# Designing a minibinder against a Bacillus EthD domain protein

The target is an EthD domain-containing protein from Bacillus sp. OK048.

Target sequence: MKTVSAINLELIKQYYALDHAKLVSECAEAMRMRRYILSHTLQGNNNIFLQSRDEEVTSYDGIAEVWWDSLEELNMALATPEGRAANKLLKEDESKFVDLSKTKFFFTEEHTII

Starting binder sequence: GKEVKLTIMPKSLADLVKDDPKKALEQAITLYESALKRPEKDEYLEETIKAMKELIEELKEMVKEEEAQ

Backbone model:
């Protein structure tokens, strides 16, 4: 059975993550984004912490996180032509390298404990 | 209002290769065609295009072998 090169997949993933990050930076003002962070899953499923939770190896490559001062600020950005155009560009770019139908999007409110 | 965070948990091409190689092939072709349309191609992009061509050929072999089984 043929398999795919992990090196080639990683190269493609890294290129598009950087390319997408450039687009996010260009769109951030129009979208009123305050922070954007990409977190990549560390290689290796043998960490004793994860084993202690009986966790199966995750298939998630990482997460992206975006902050706004409020949902109102995001809604105001999307009410402008510039914000709508930026949002459309971001969505189109995302669809090139992720399966949007299986990607999870959700808003949270952070509460700092430590 | 209060500060909010959007969390995005993407299902990437790497995951799709495992779950649905035929759909992964379609998506890889789309990425490849998009890369070819870029007006300027630095060395990093050219290396990535080569990797995309290799990935597409590998995915074609996987799909072909699965259909033969």
């Amino acid at each position: 059975m043929k398999t795919v090169s992990a090196i080639n997949l990683e190269l493609i993933k890294q290129y598009y993550a950087l390319d997408h990050a450039k687009l996010v930076s260009e769109c951030a003002e129009a979208m009123r984004m305050r922070r954007y962070i990409l977190s990549h899953t560390l290689q290796g499923n043998n960490n004793i912490f994860l084993q202690s939770r009986d966790e199966e190896v995750t298939s998630y490559d990482g997460i992206a996180e975006v902050w706004w001062d409020s949902l109102e600020e995001l809604n105001m950005a999307l009410a402008t032509p510039e914000g709508r155009a930026a949002n459309k560009l971001l969505k189109e770019d995302e669809s090139k390298f992720v399966d949007l139908s299986k990607t999870k999007f959700f808003f949270t409110e952070e509460h700092t404990i430590i | 209002g209060k500060e909010v965070k959007l969390t995005i948990m993407p299902k990437s091409l790497a995951d799709l290769v495992k779950d649905d190689p035929k759909k992964a092939l379609e998506q890889a072709i789309t990425l490849y065609e998009s890369a070819l349309k870029r007006p300027e191609k630095d060395e990093y992009l050219e290396e990535t295009i080569k990797a995309m061509k290799e990935l597409i050929e590998e995915l074609k072999e996987m799909v072909k072998e699965e259909e033969a089984q």

All structures here are computed, and the effects on binding are predictions that no experiment has tested.

## The binder's strand and third helix

The first design changes the binder from M to F at position 9 and M to I at position 62. M9, in the strand, lies against target Y60 and F106, while M62, in the third helix, touches target T3. Predicted binding is about the same, so the start remains the running best. F9 additionally reaches target I63 and I62 reaches target K2, without evident benefit.

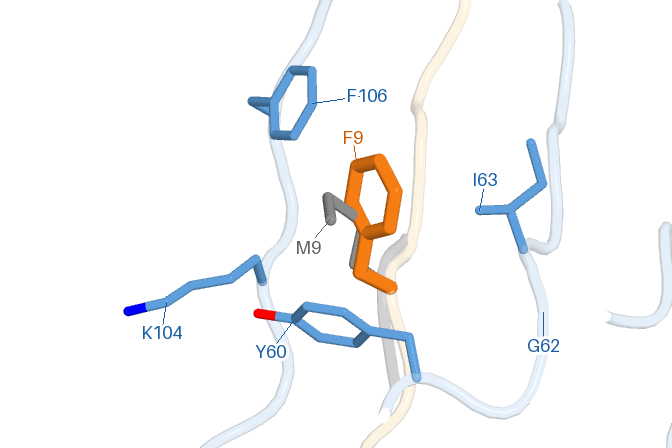
M to F at position 9, with the old side chain gray, the new one orange, and target residues including Y60, I63 and F106 blue. Each close-up shows one of several predicted models, with close polar atoms joined by dashes; the text follows the consensus of the predictions, so the two can differ.

Next come V to W at position 4 and K to W at position 5. V4 touches target S70 and L71, and K5 forms salt bridges with target E65 and E110. The pair is predicted to weaken binding greatly and is dropped. Neither tryptophan can be placed reliably; their bulk may obstruct pairing with the target's strands.

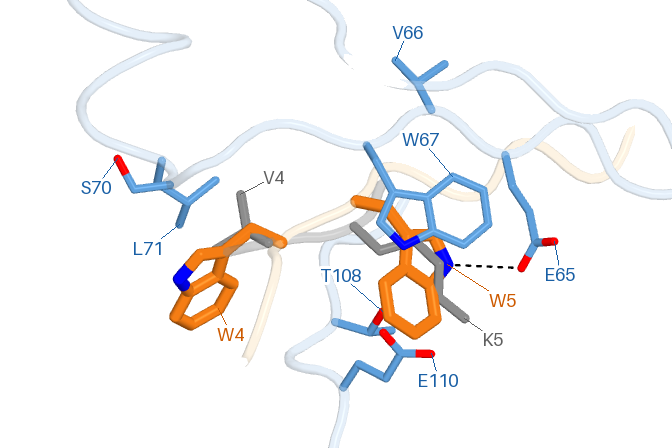
V to W at position 4 and K to W at position 5, with target E65, W67, S70, L71 and E110.

G to K at position 1 accompanies L to E at position 45. G1 grazes target D69 and S70, and L45 rests on target Y15. The modelled interaction is essentially as strong as before, and neither change is kept. K1 finds no lasting partner, while E45, in a shifted pose, meets target L18 and pairs with target K22. This may offset binder L31 losing target Y16.

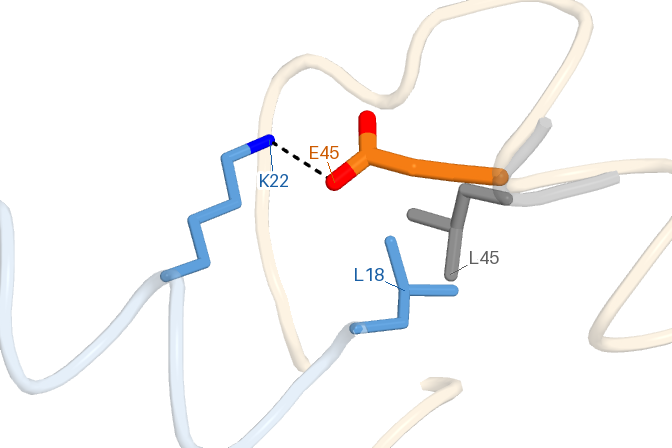
L to E at position 45, with target L18 and K22 and the old binder overlaid on the new pose.

Another design combines T to N at position 7, which lies along target F106, with L to K at position 45, against target Y15. Predicted binding hardly moves, and the running best stands. N7 adds hydrogen bonds to target T108 and the F106 backbone, but K45 largely leaves Y15, so gain and loss may cancel.

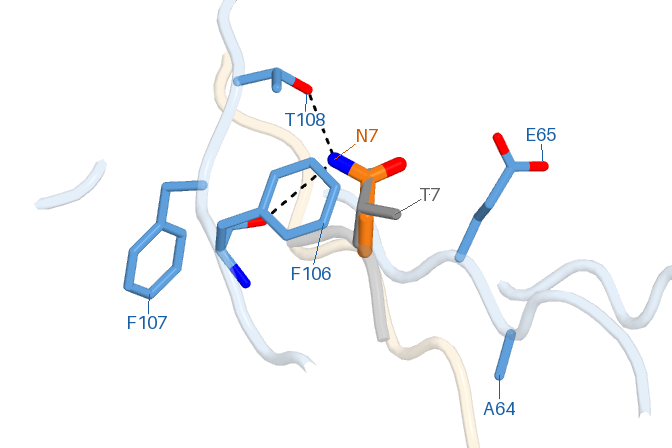
T to N at position 7, with target E65, F106 and T108.

## The loop after the strand and the helical face

S to T at position 12 is paired with L to M at position 16. S12 hydrogen-bonds to target D61, and L16 only brushes target D99. The design is predicted to bind more tightly and becomes the running best. T12 retains the hydrogen bond, and M16 settles against D99. Methionine's reach or a stiffer loop at threonine could be responsible.

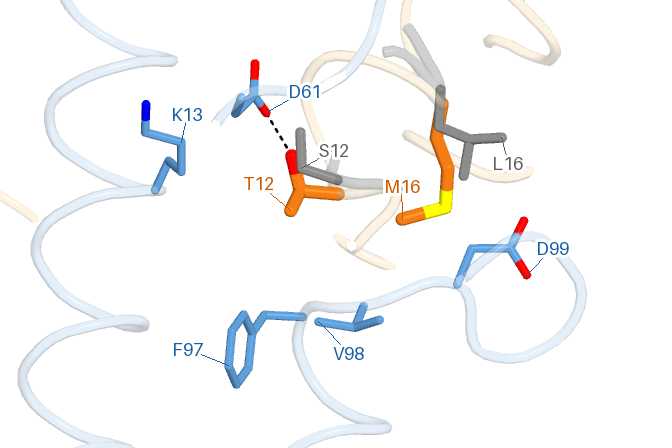
S to T at position 12 and L to M at position 16, with target D61, V98 and D99.

On this background come A to I at position 35, marginally touching target Y16, and E to D at position 54, hydrogen-bonded to target N8. The modelled interaction gets weaker, and both are discarded. I35 only skims target D19, while D54 loses the N8 bond, plausibly because aspartate is too short.

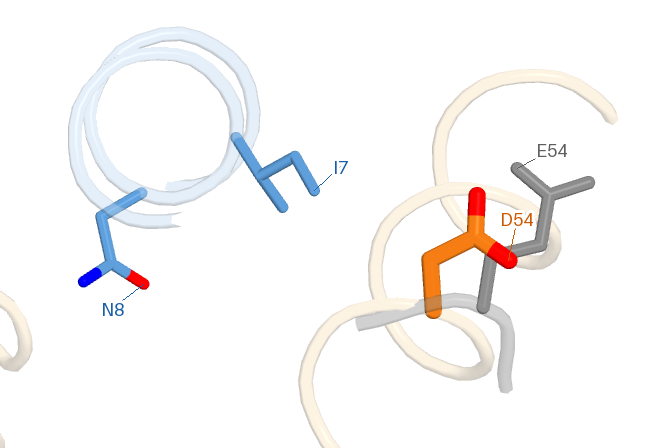
E to D at position 54, with target I7 and N8.

The next changes are L to E at position 13 and Q to R at position 27. L13 sits loosely by target L9, I12 and F97, and Q27 hydrogen-bonds to the backbone of target K96. This design is expected to be a much weaker binder and is set aside. R27 bonds to the backbone of target S95 instead. E13 puts a charge in a hydrophobic spot and approaches target D99, which probably repels it.

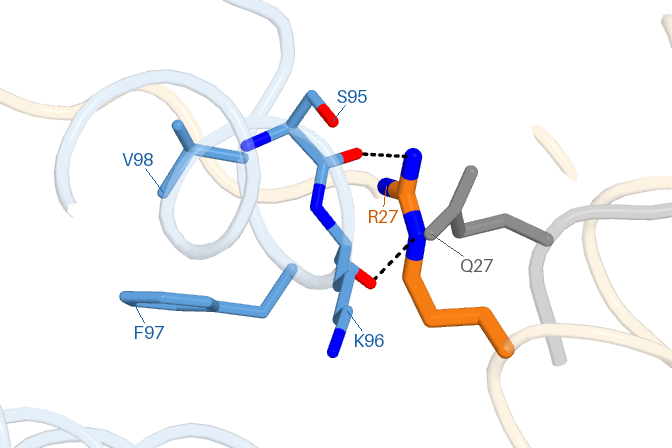
Q to R at position 27, with target S95, K96 and F97.

P to E at position 10, L to Y at position 45 and E to N at position 54 alter residues that contact target V98, Y15 and N8, respectively. Together they are predicted to weaken binding, so none is retained. E10 gains backbone hydrogen bonds with target D61 and G62, Y45 stays on Y15, and N54 loses the N8 bond. That loss, or the removal of proline's rigidity, may outweigh the gains.

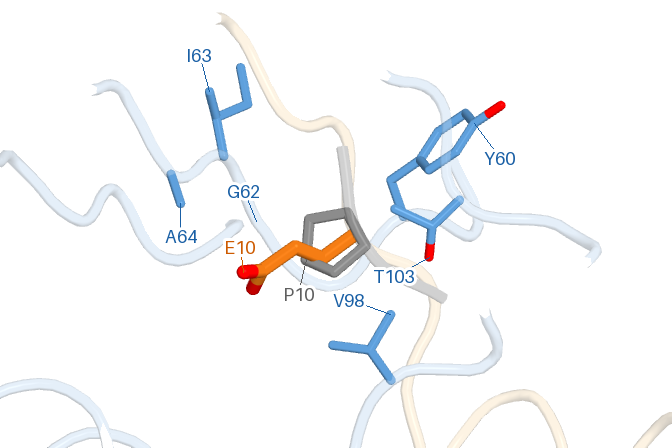
P to E at position 10, with target G62, I63 and V98.

I to V at position 8 comes with K to I at position 11. I8 lies against target A64 and F105, while the K11 side chain touches target Y60 and K102 and hydrogen-bonds to target S59. The design is predicted to bind more weakly and is dropped. V8 keeps its backbone pairing but loses side-chain contact with A64, and I11 cannot bond to S59. Either loss could contribute.

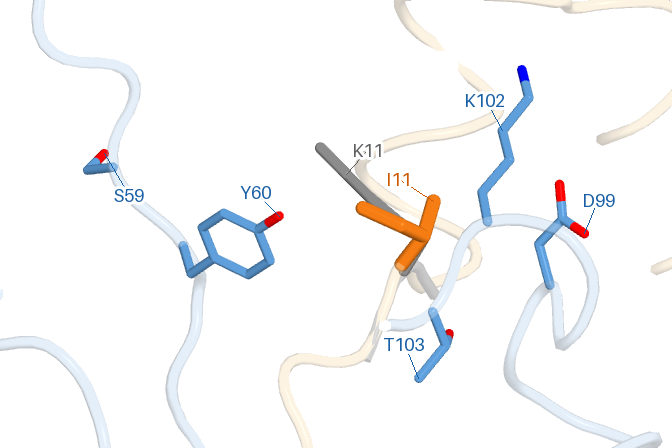
K to I at position 11, with target S59, Y60, D99 and K102.

## The target's N-terminus and the site around A64

In the third helix, the changes are L to V at position 55, E to F at position 58 and E to M at position 65. L55 nestles among target V4, L9 and I12, while E58 and E65 hydrogen-bond to the target backbone at S5 and K2. A weaker binder is expected, leaving the running best in place. V55 scarcely reaches target V4, and F58 and M65 make no stable contact, suggesting that the helix loses its hold here.

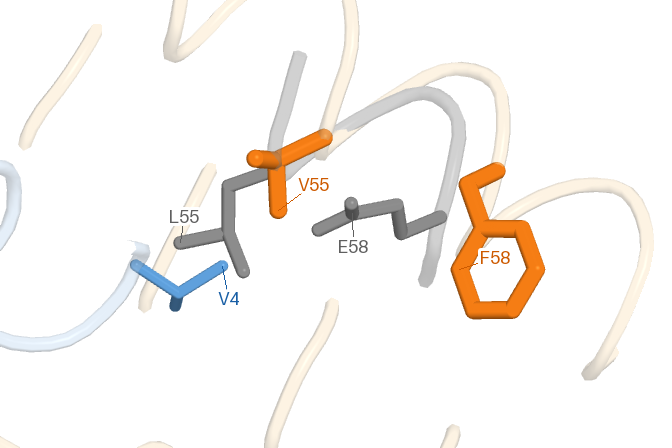
L to V at position 55 and E to F at position 58, with target V4 and the old binder overlaid on the new pose.

I to V at position 8, beside target A64 and F105, returns with L to N at position 59, which touches target V4. The combination is predicted to weaken binding and is not kept. Both new residues retain those partners, but the pose shifts and binder K23 loses its salt bridge to target D99. Reduced hydrophobic bulk may seat the binder less well.

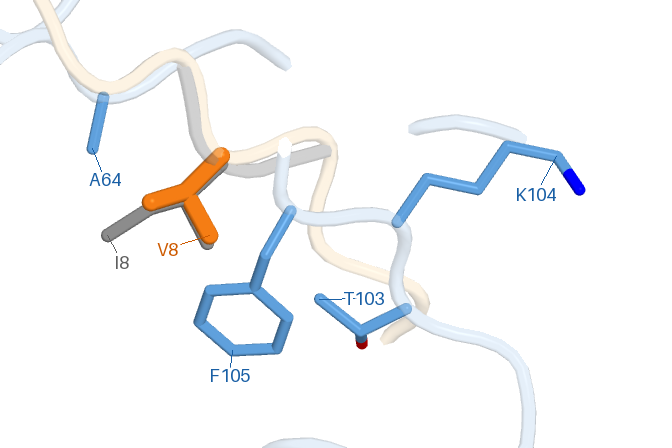
I to V at position 8, with target A64 and F105.

The following design carries I to E at position 8, T to I at position 12 and E to W at position 47. I8 contacts target A64 and F105, T12 bonds to target D61, and E47 grazes target L11. The modelled interaction gets weaker, and the changes are discarded. In a shifted pose, I12 meets target L9, I12 and D61, and W47 meets target H40. E8 hydrogen-bonds to target Y16, but placing its charge near target E94 is probably costly.

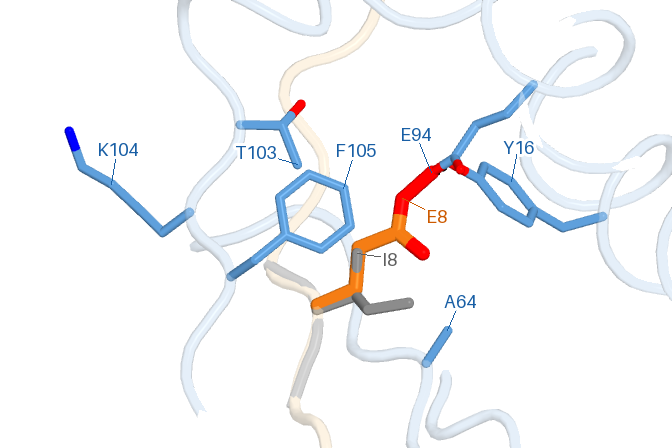
I to E at position 8, with target Y16, A64, E94 and F105.

## Around target Y15, K96 and D99

S to D at position 34 is combined with Y to D at position 44. S34 has no consistent partner, while Y44 leans on target Y15 and hydrogen-bonds to its backbone. The pair is predicted to strengthen binding and gives a new running best. D44 still touches Y15, and D34 forms a salt bridge with target K96, a likely contributor although neither change is tested alone.

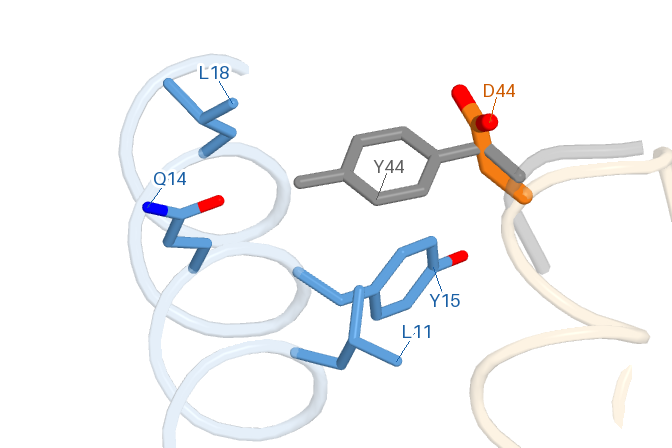
Y to D at position 44, with target L11, Q14, Y15 and L18.

Next are K to L at position 11 and L to V at position 13. Besides its side-chain contacts, K11 bonds through its backbone to target D99 and T103; L13 touches target L9. The design is predicted to bind far more weakly and is dropped. V13 still meets L9, but L11 retains only target K102, which suggests that the loop has lost its anchoring.

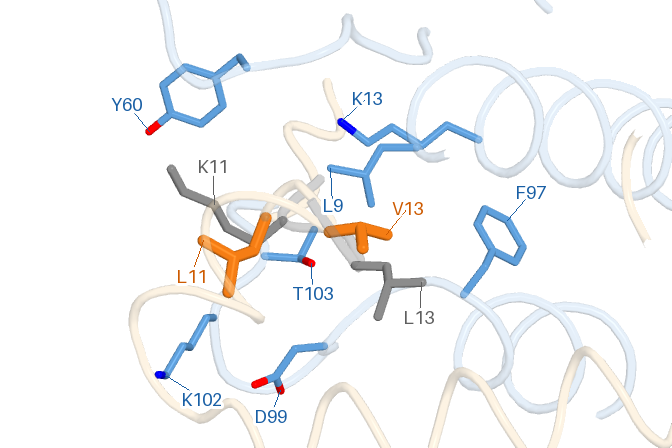
K to L at position 11 and L to V at position 13, with target L9, D99, K102 and T103.

K to T at position 11 alters the same loop residue, alongside D to E at position 44 and T to V at position 48. D44 and T48 both touch target Y15, and T48 also meets target I12. Expected binding is about unchanged, so the running best stays. E44 and V48 remain on Y15, with V48 trading I12 for target L11. T11 preserves the backbone bonds to target D99 and T103 and hydrogen-bonds to the backbone of target K102, perhaps compensating for lysine's lost contacts.

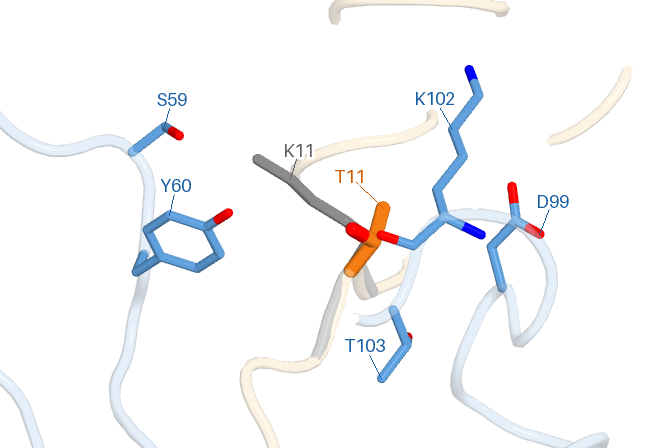
K to T at position 11, with target D99, K102 and T103.

R to N at position 38 joins L to M at position 45 and E to M at position 58. R38 bonds to target Y15 and forms a salt bridge with target D19, L45 touches Y15, and E58 contacts target V4 and the S5 backbone. The modelled interaction gets much weaker, and nothing is carried forward. The methionines still touch Y15 and V4, but the polar bonds of R38 and E58 vanish, as does binder D34's bridge to target K96. These losses probably act together.

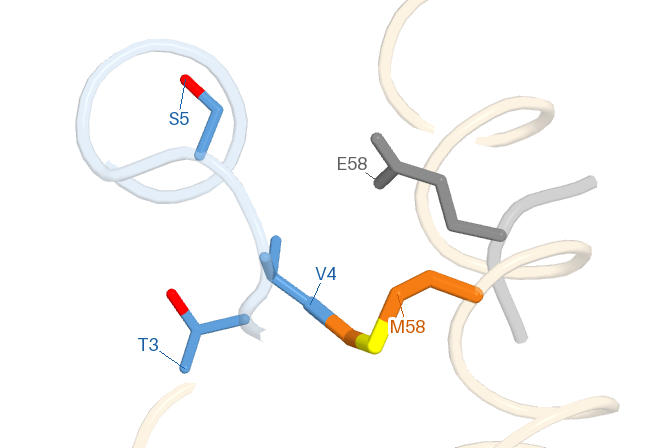
E to M at position 58, with target T3, V4 and S5.

## The target's strands and aromatic surfaces

A further design has L to F at position 6, A to L at position 35 and L to I at position 55. L6 sits among target W68, F105, F106 and F107, A35 hardly reaches target Y16, and L55 contacts target V4, L9 and I12. It is expected to be a stronger binder and becomes the running best. F6 keeps the same aromatic neighbours, L35 rests against target Y15 and Y16, and I55 exchanges L9 for target N8. Fuller hydrophobic packing is a plausible reason, though no single change can be credited.

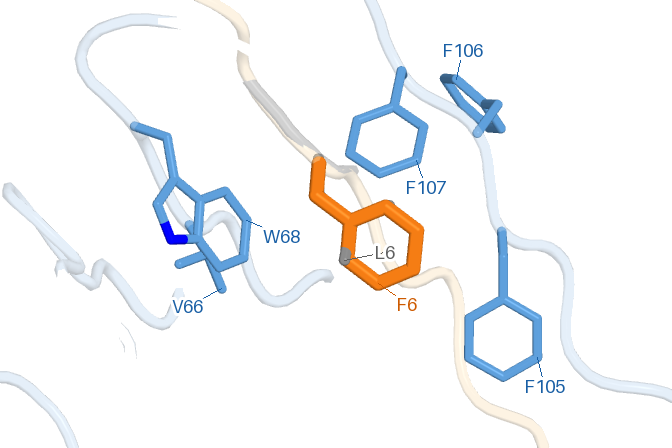
L to F at position 6, with target W68, F105, F106 and F107.

V to I at position 4 is tried with P to M at position 10. V4 touches target S70 and L71, and P10 lies loosely by target G62, I63, V98 and T103. These changes are predicted to weaken binding sharply and are discarded. I4 adds target W68 and F107, and M10 gains backbone bonds with target D61 and G62. Those gains do not explain the result, though losing proline may reshape the loop, and some helix contacts disappear.

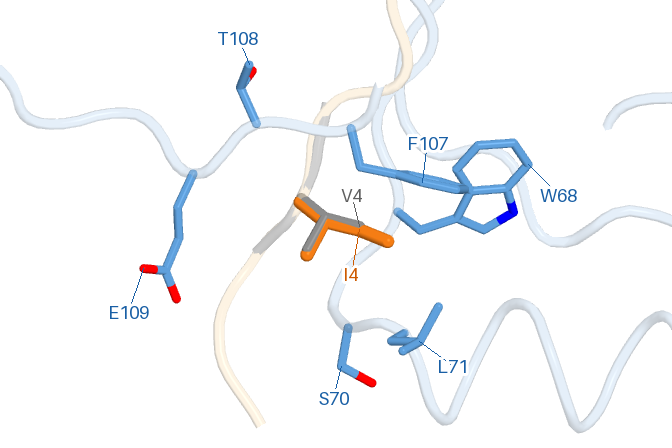
V to I at position 4, with target W68, S70, L71 and F107.

K to L at position 5 and E to D at position 54 replace the partner of target E65 and E110 and that of target N8. The design is predicted to bind more weakly and is not adopted. L5 keeps its packing and backbone pairing but cannot form salt bridges, and D54 falls short of bonding to N8. The missing polar interactions are the likely cause.

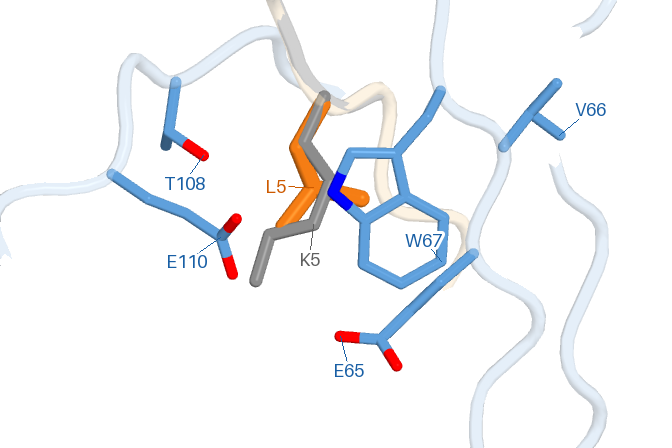
K to L at position 5, with target E65, W67 and E110.

## The whole interface

The overall best design differs from the start by F6, T12, M16, D34, L35, D44 and I55. It is predicted to bind far more tightly than the start, with a confidently modelled interface.

Final binder sequence: GKEVKFTIMPKTLADMVKDDPKKALEQAITLYEDLLKRPEKDEDLEETIKAMKEIIEELKEMVKEEEAQ

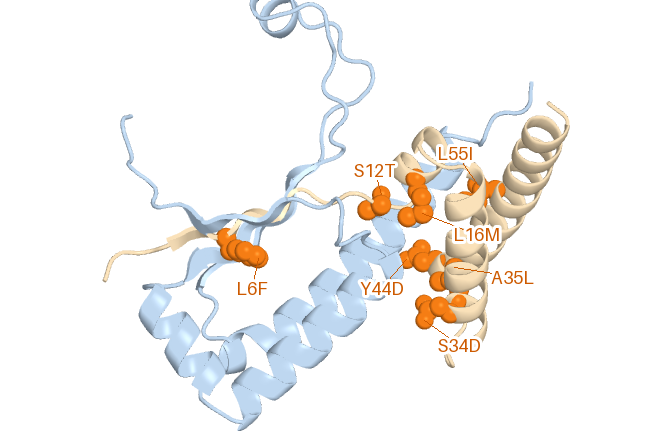
The final complex, with the target pale blue, the binder pale orange and side chains that differ from the start as orange spheres.

The predictions favor a binder strand at positions 4 to 9 that pairs with target A64 to W68 and K104 to T108. Its preferred side chains are a compact valine at 4, lysine at 5 for the target's glutamates, an aromatic or leucine at 6, and isoleucine at 8. Beyond it, they favor proline at 10, a hydrogen-bonding lysine or threonine at 11, and a hydrophobic residue at 13.

On the helical face, they favor an acid at 34 for target K96, leucine at 35 for target Y15 and Y16, and arginine at 38 for target D19. Glutamates at 54 and 58 reach target N8 and S5, while sizeable hydrophobic residues at 55 and 59 cover target V4. Binder positions 9, 44, 45 and 62 appear more tolerant.

Because changes come in groups, these preferences are inferences. The predictions argue against tryptophans at 4 and 5, acids at 8 or 13, replacing proline 10, aliphatic residues at 11, shortening 54 or 55, and giving up the salt bridges at 5 and 38.